The binder covers a stretch of its target, a NIPSNAP domain-containing protein from Alphaproteobacteria, made up of two strands, their adjoining loops and nearby helices. The 63-residue minibinder lays its own strand between the target's two, hydrogen-bonding to both backbones, while its two helices rest alongside.

Target: MPEFLKLFGDALPKRERFSRLAAFWYTDIGPLNEVIHVWPYENASERSRIRADAVKDGSWPPATGELIRSMKAEIFEAMPGSPPFIPSDRGPFFEMSTHVLKPFTLPKMIRHWNEYLSGRDQPQALTGVFASDVGDLNRWVHIWAYRRLEERTAIRSDPIVNPGQPWKEGEVILEEETKILFPAPFSPIR

Starting binder: RRRTRRERREEFYRKLREMFKNGASDEELYAAWRQFRRENRDDDDDDDDDDFFFMLMITYKLR

Backbone model:
Amino acid sequence: MPEFLKLFGDALPKRERFSRLAAFWYTDIGPLNEVIHVWPYENASERSRIRADAVKDGSWPPATGELIRSMKAEIFEAMPGSPPFIPSDRGPFFEMSTHVLKPFTLPKMIRHWNEYLSGRDQPQALTGVFASDVGDLNRWVHIWAYRRLEERTAIRSDPIVNPGQPWKEGEVILEEETKILFPAPFSPIR
Amino acid sequence: RRRTRRERREEFYRKLREMFKNGASDEELYAAWRQFRRENRDDDDDDDDDDFFFMLMITYKLR
Repeated sequence: MPEFLKLFGDALPKRERFSRLAAFWYTDIGPLNEVIHVWPYENASERSRIRADAVKDGSWPPATGELIRSMKAEIFEAMPGSPPFIPSDRGPFFEMSTHVLKPFTLPKMIRHWNEYLSGRDQPQALTGVFASDVGDLNRWVHIWAYRRLEERTAIRSDPIVNPGQPWKEGEVILEEETKILFPAPFSPIR
Repeated sequence: RRRTRRERREEFYRKLREMFKNGASDEELYAAWRQFRRENRDDDDDDDDDDFFFMLMITYKLR
């Protein structure tokens, strides 16, 4: 991990001439030896242009190939109630929860999620909410920040702060996975 | 005056809530959402650049 973070961080200033990194996390709890880095775009045309320019310049990717076992790329769209995905200092503990939704239920999840958020008393802990656009379909991702992990435990055990999900078991969510993440030193969201 | 992408999304999500309140089926809601996405893809003339709507998330598993 330390070698990877150094190589990535050293290459980042040249890459950021084309667009900014939004976040870089690595796993604390969940699949070990995993890194997640996130890049914002306004549309698909912009994404294609930025990637082509960075490759043509030769500034990307960093020389990390020997350190990487596998790679996955996913495109997400920000959902209603997602805060701006911009530099912040609300970590250092991040929870990324990924759900696989029942087919055709994304609009229903949007409705339920808005109801859920209106009942939850810590809107500033929310870092982002996204749904899959390209890649594996029917994915719903939400990310939360905590100063300490005991805050997460306290929130999850308090029905006033976290009144529970408004959807029934199996109604919209088929699978779920949670990761506890740390930001890299160079991550804008930390 | 042309509405921004953000304003069009907010208006659409209000419409979606009304459809849900009025008992629209999962299929009807999904069809409306799919149509909205088709009609509003790649229109960015009036965007505030601080509010990006799409994220490329890349996950590496390390050795």

All structures and binding effects here are computed, not measured. Each mutant is built on and compared with the working design, the best so far. Substituted residues belong to the binder, and their partners to the target.

Problem. What does Phe54→Tyr + Met55→Phe do? Both lie in the strand, Phe54 against Tyr41, Glu77 and Asp133, and Met55 among Val38, Pro40, Phe85 and Phe130.

Solution. The pair is predicted to improve binding greatly and becomes the working design. Tyr54 keeps the same partners, while Phe55 adds Ala22. A ring may fill that hydrophobic pocket better than methionine, though neither substitution is tested alone.

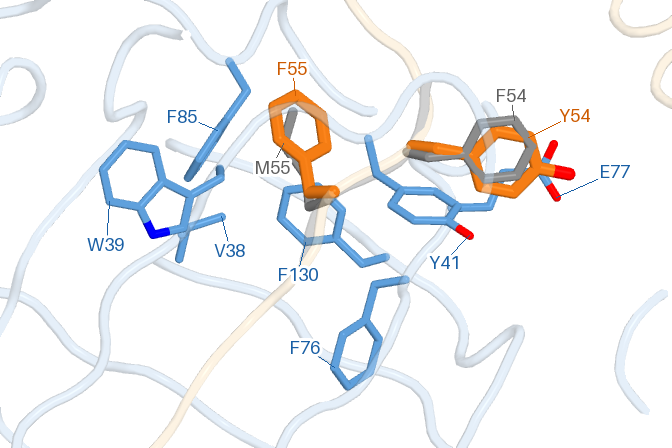
Met55→Phe and Phe54→Tyr near target Val38, Tyr41, Phe85 and Phe130, with old side chains gray, new ones orange and target residues blue. Each close-up shows one of several predicted models, with close polar atoms joined by dashes; a bond that most other predictions lack is treated as absent in the text.

Problem. How does Tyr13→Leu + Phe52→Tyr fare? Tyr13, in the first helix, hydrogen-bonds to the backbone of Met79, Gly81 and Ser82. The loop residue Phe52 touches Pro40 and Glu42.

Solution. It is predicted to impair binding and is dropped. Tyr52 adds Tyr41, and Leu13 lies against Ile110 and Asn114. Leucine's side chain cannot hydrogen-bond, which may explain the loss.

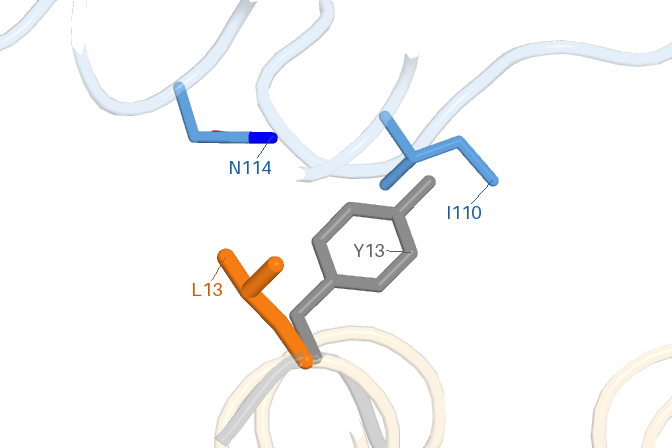
Tyr13→Leu by target Ile110 and Asn114, with the old binder overlaid on the new pose.

Problem. What follows from Arg6→Tyr + Lys61→Tyr? Arg6, in the first helix, rests on Pro84. Lys61, in the strand, touches Glu34 and pairs its backbone with Arg69 and Ser70.

Solution. Predicted binding is impaired, so the working design stays. Tyr6 has no steady partner, while Tyr61 adds packing on Ser70 and Met71. Losing the Pro84 contact or the positive charge beside Glu34 could be responsible.

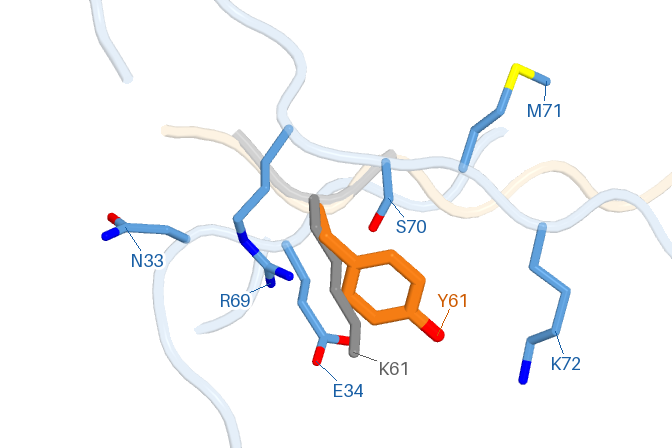
Lys61→Tyr beside target Glu34, Ser70 and Met71.

Problem. What about Asp51→Phe + Phe52→Tyr + Tyr60→Ile? In the loop, Asp51 touches Pro84, and Phe52 touches Pro40 and Glu42. The strand's Tyr60 sits among Phe4, Val35, His37, Ile68 and Met71, hydrogen-bonding to His37.

Solution. This mutant is set aside, as it is predicted to impair binding. Phe51 keeps Pro84 and Tyr52 adds Tyr41. Ile60 gives up His37 and the packing on Val35, but the contacts do not settle which substitution is costly.

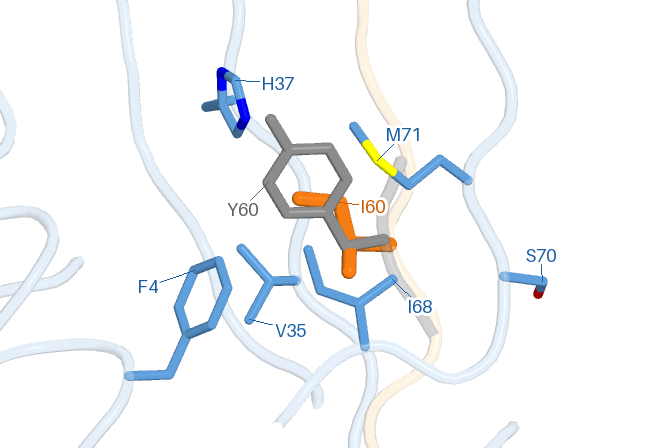
Tyr60→Ile among target Phe4, Val35, His37, Ile68 and Met71.

Problem. How does Phe53→Leu + Phe55→Ile + Thr59→Gln compare? Phe53, just before the strand, makes a backbone hydrogen bond with Ala78. Phe55 occupies its hydrophobic pocket, and Thr59 touches Glu34 and Ile36.

Solution. The prediction is severely impaired binding, and nothing is kept. Leu53 retains the backbone bond, and Gln59 exchanges Glu34 for a hydrogen bond to Lys179. Ile55 gains packing on Phe76 but loses Ala22 and Pro40, suggesting it is too short for the pocket, though Gln59 may also contribute.

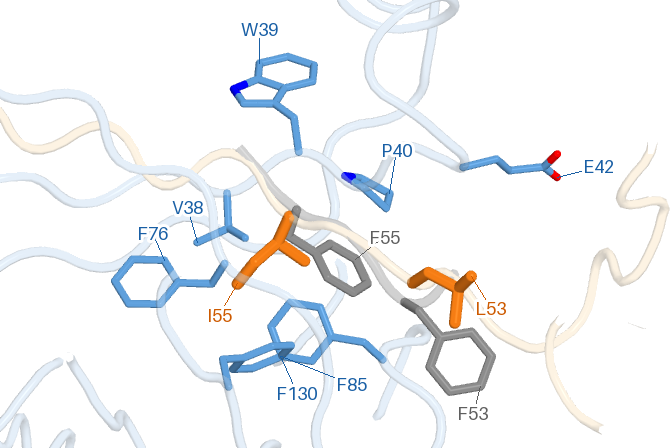
Phe55→Ile and Phe53→Leu near target Val38, Pro40, Phe76 and Phe85.

Problem. What is the effect of Leu16→Phe + Leu56→Phe? Leu16, in the first helix, touches Pro80, and Leu56, in the strand, touches Tyr41 and Arg47.

Solution. Together they are predicted to improve binding, giving a new working design. Phe16 extends to Ile110 and Asn114, and Phe56 to Asn43, Ala44 and Ile75. The larger rings probably cover surface that leucine leaves open.

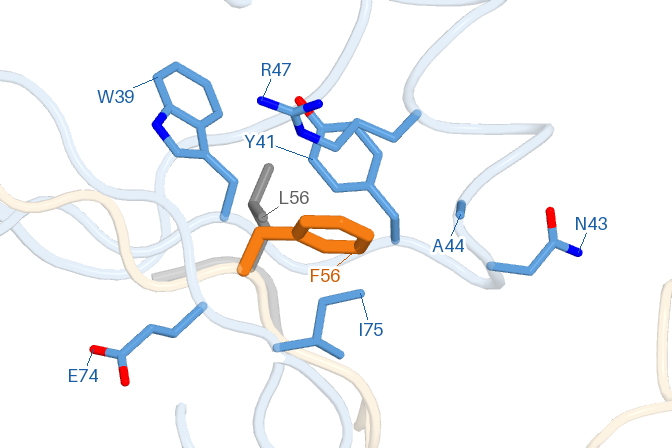
Leu56→Phe among target Tyr41, Asn43, Ala44, Arg47 and Ile75.

Problem. What comes of Arg5→Ser + Phe53→Glu + Arg63→Lys? Arg5, in the first helix, forms a salt bridge with Glu42, and Phe53 bonds to Ala78's backbone. The terminal Arg63 bridges to Glu66 and packs on Leu67 and Arg69.

Solution. Binding is predicted to be heavily impaired, and the mutant is discarded. Lys63 preserves its salt bridge, but Ser5 loses hold of the target and Glu53 only grazes it, without the backbone bond. Those losses are the likelier causes.

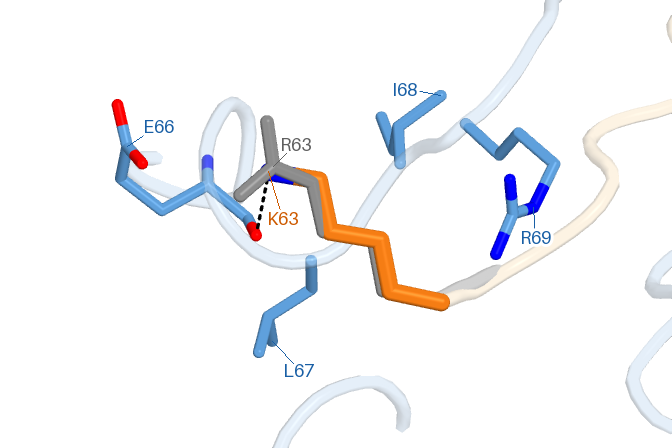
Arg63→Lys beside target Glu66, Leu67, Ile68 and Arg69.

Problem. Does Met57→Trp + Tyr60→Ile matter? Met57 points from the strand toward Ile36, Val38, Phe76 and Met96, while Tyr60 hydrogen-bonds to His37.

Solution. Predicted binding is about the same, so the working design stands. Trp57 leaves Ile36 and reaches Phe130, Val141 and Ile143, while Ile60 loses His37. The effects may cancel, or both may be small.

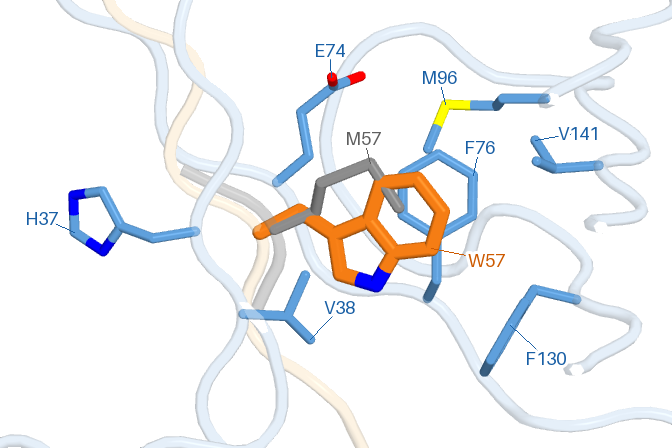
Met57→Trp among target Val38, Phe76, Met96, Phe130 and Val141.

Problem. What happens with Arg37→Lys + Asp50→Leu? Arg37, in the second helix, packs on Glu77 and forms a salt bridge with it. Asp50, in the loop, bridges to Arg20.

Solution. These are predicted to impair binding sharply and are not kept. Lys37 holds the bridge but loses the packing, and Leu50 merely brushes Arg20, Ile86 and Pro87. The lost charge pair or the looser fit around Glu77 may be the cause.

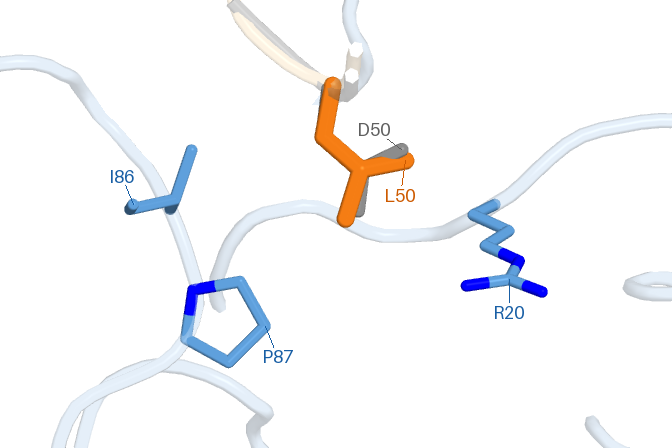
Asp50→Leu near target Arg20, Ile86 and Pro87.

Problem. How does Phe52→Tyr + Met57→Trp perform? Phe52 now rests on Pro40 and Tyr41, and Met57 on Ile36, Val38, Phe76 and Met96.

Solution. Little changes in predicted binding, and neither is adopted. Tyr52 touches only Pro40, and Trp57 again reaches Phe130, Val141 and Ile143. That pocket seems to accept tryptophan without rewarding it.

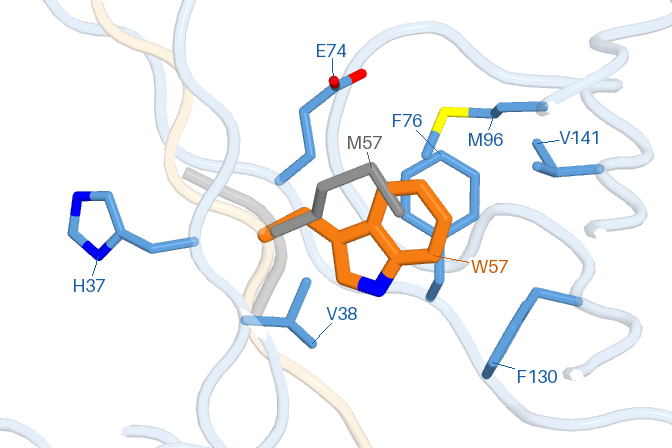
Met57→Trp near target Phe76, Met96, Phe130 and Val141.

Problem. What does Arg9→Tyr + Asp51→Phe + Phe52→Tyr do? Arg9, in the first helix, hydrogen-bonds to Ser82's backbone and touches Pro84. Asp51 also touches Pro84, and Phe52 lies on Pro40 and Tyr41.

Solution. The combination is predicted to improve binding and becomes the working design. Tyr9 bonds to the backbone of Gly81 and Ser82, while the binder's Tyr13 switches its hydrogen bonding to Asn114. Phe51 has no steady partner, and Tyr52 adds Glu42. A better-seated helix is plausible, since the loop substitutions have brought no gain before, but Tyr9 is not tested alone.

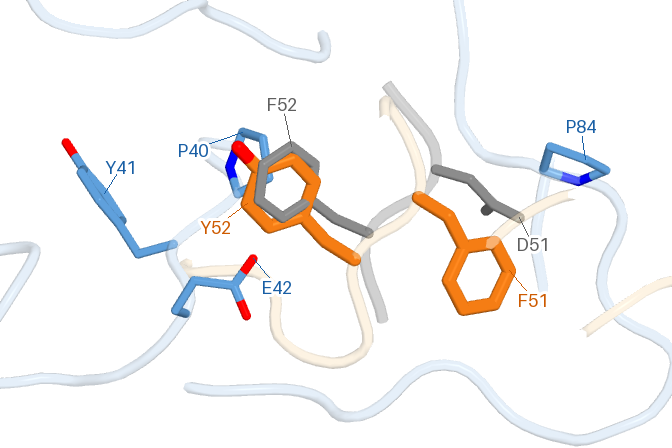
Phe52→Tyr and Asp51→Phe near target Pro40, Tyr41, Glu42 and Pro84.

Problem. Where does Phe53→Leu + Tyr60→Ile lead? Phe53 holds Ala78 through its backbone, and Tyr60 packs and hydrogen-bonds at His37.

Solution. With predicted binding essentially level, the working design remains. Leu53 keeps the backbone bond and packs on Ala78. Ile60 loses His37 but retains Phe4, Ile68 and Met71, which may be sufficient.

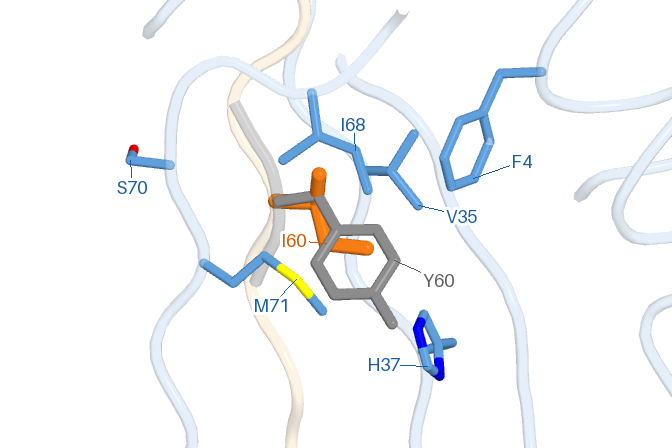
Tyr60→Ile near target Phe4, His37, Ile68 and Met71.

Problem. What results from Asp26→Gln + Phe56→Leu? Asp26, in the second helix, packs on Pro107, Lys108 and Arg111 and forms a salt bridge with Arg111. Phe56 covers Tyr41, Ala44, Arg47 and Ile75.

Solution. This pair is predicted to impair binding greatly and is dropped. Neutral Gln26 makes no lasting contact, and Leu56 loses Tyr41 and Ala44. Both the missing charge and the smaller side chain could contribute.

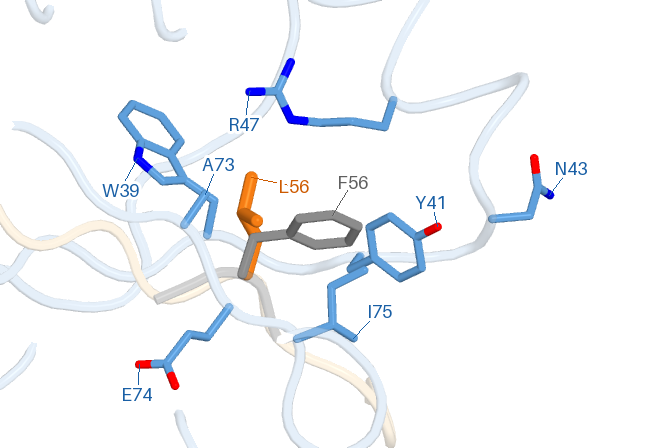
Phe56→Leu beside target Tyr41, Arg47 and Ile75.

Problem. What about Met57→Trp + Tyr60→Ile + Lys61→Arg? Met57 sits by Val38 and Phe76, Tyr60 bonds to His37, and Lys61 now contacts Arg69 and Ser70 only through its backbone.

Solution. No clear change in binding is predicted, and the working design stays. Trp57 and Ile60 behave as before, while Arg61 touches Pro31 and forms a salt bridge with Glu34. The contacts do not explain why this brings no gain.

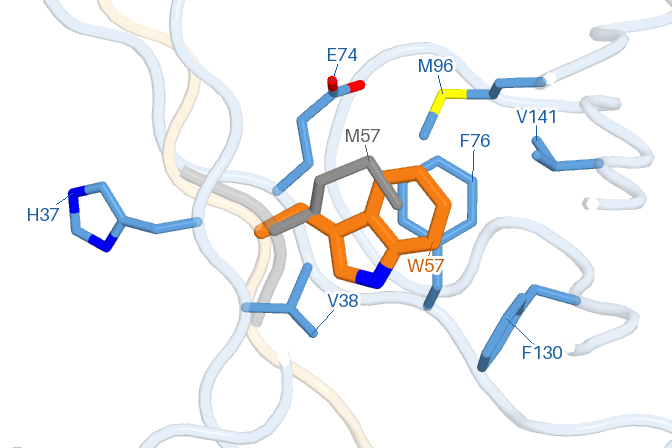
Met57→Trp beside target Val38, Phe76 and Phe130.

Problem. How does Arg3→Leu + Met57→Trp fare? Arg3, near the binder's N-terminus, has no steady partner, and Met57 packs on Ile36, Val38, Phe76 and Met96.

Solution. Predicted binding holds about even, so neither is kept. Leu3 also stays free, making this the clearest sign that Trp57's extra reach adds little.

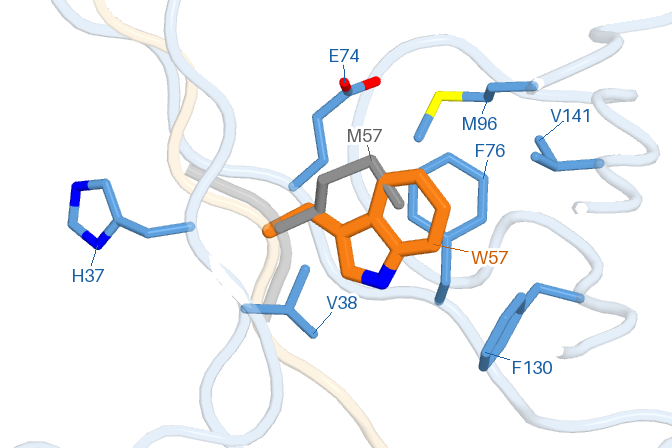
Met57→Trp against target Val38, Met96, Phe130 and Val141.

The best design overall carries Arg9→Tyr + Leu16→Phe + Asp51→Phe + Phe52→Tyr + Phe54→Tyr + Met55→Phe + Leu56→Phe. It is predicted to bind far better than the start, with a confidently modelled interface.

Final binder: RRRTRRERYEEFYRKFREMFKNGASDEELYAAWRQFRRENRDDDDDDDDDFYFYFFMITYKLR

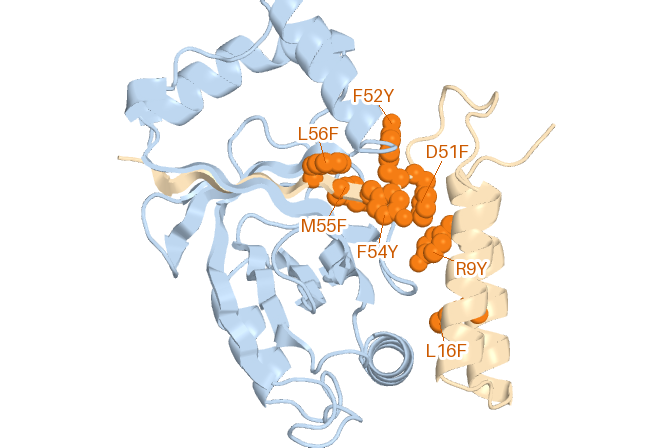
The final complex, with the target pale blue, the binder pale orange and side chains that differ from the start as orange spheres.

The predictions favor a binder strand that pairs with the target's backbone on both sides and carries phenylalanine at 55, by target Val38 and Phe85, and at 56, by target Tyr41 and Arg47. Other hydrophobic positions look more forgiving: methionine or tryptophan at 57, phenylalanine or leucine at 53, and usually tyrosine or isoleucine at 60.

On the binder's first helix, they favor hydrogen-bonding tyrosines at 9 and 13 and phenylalanine at 16, covering the target's Pro80 loop and Asn114. They also favor keeping binder Arg5, Asp26 and Arg37 opposite target Glu42, Arg111 and Glu77, along with binder Arg6, Asp50 and Lys61.

Since substitutions always came in groups, these preferences are inferences. The changes to avoid appear to be smaller side chains at binder positions 13, 55 and 56, an acid at 53, and removal of established charge pairs.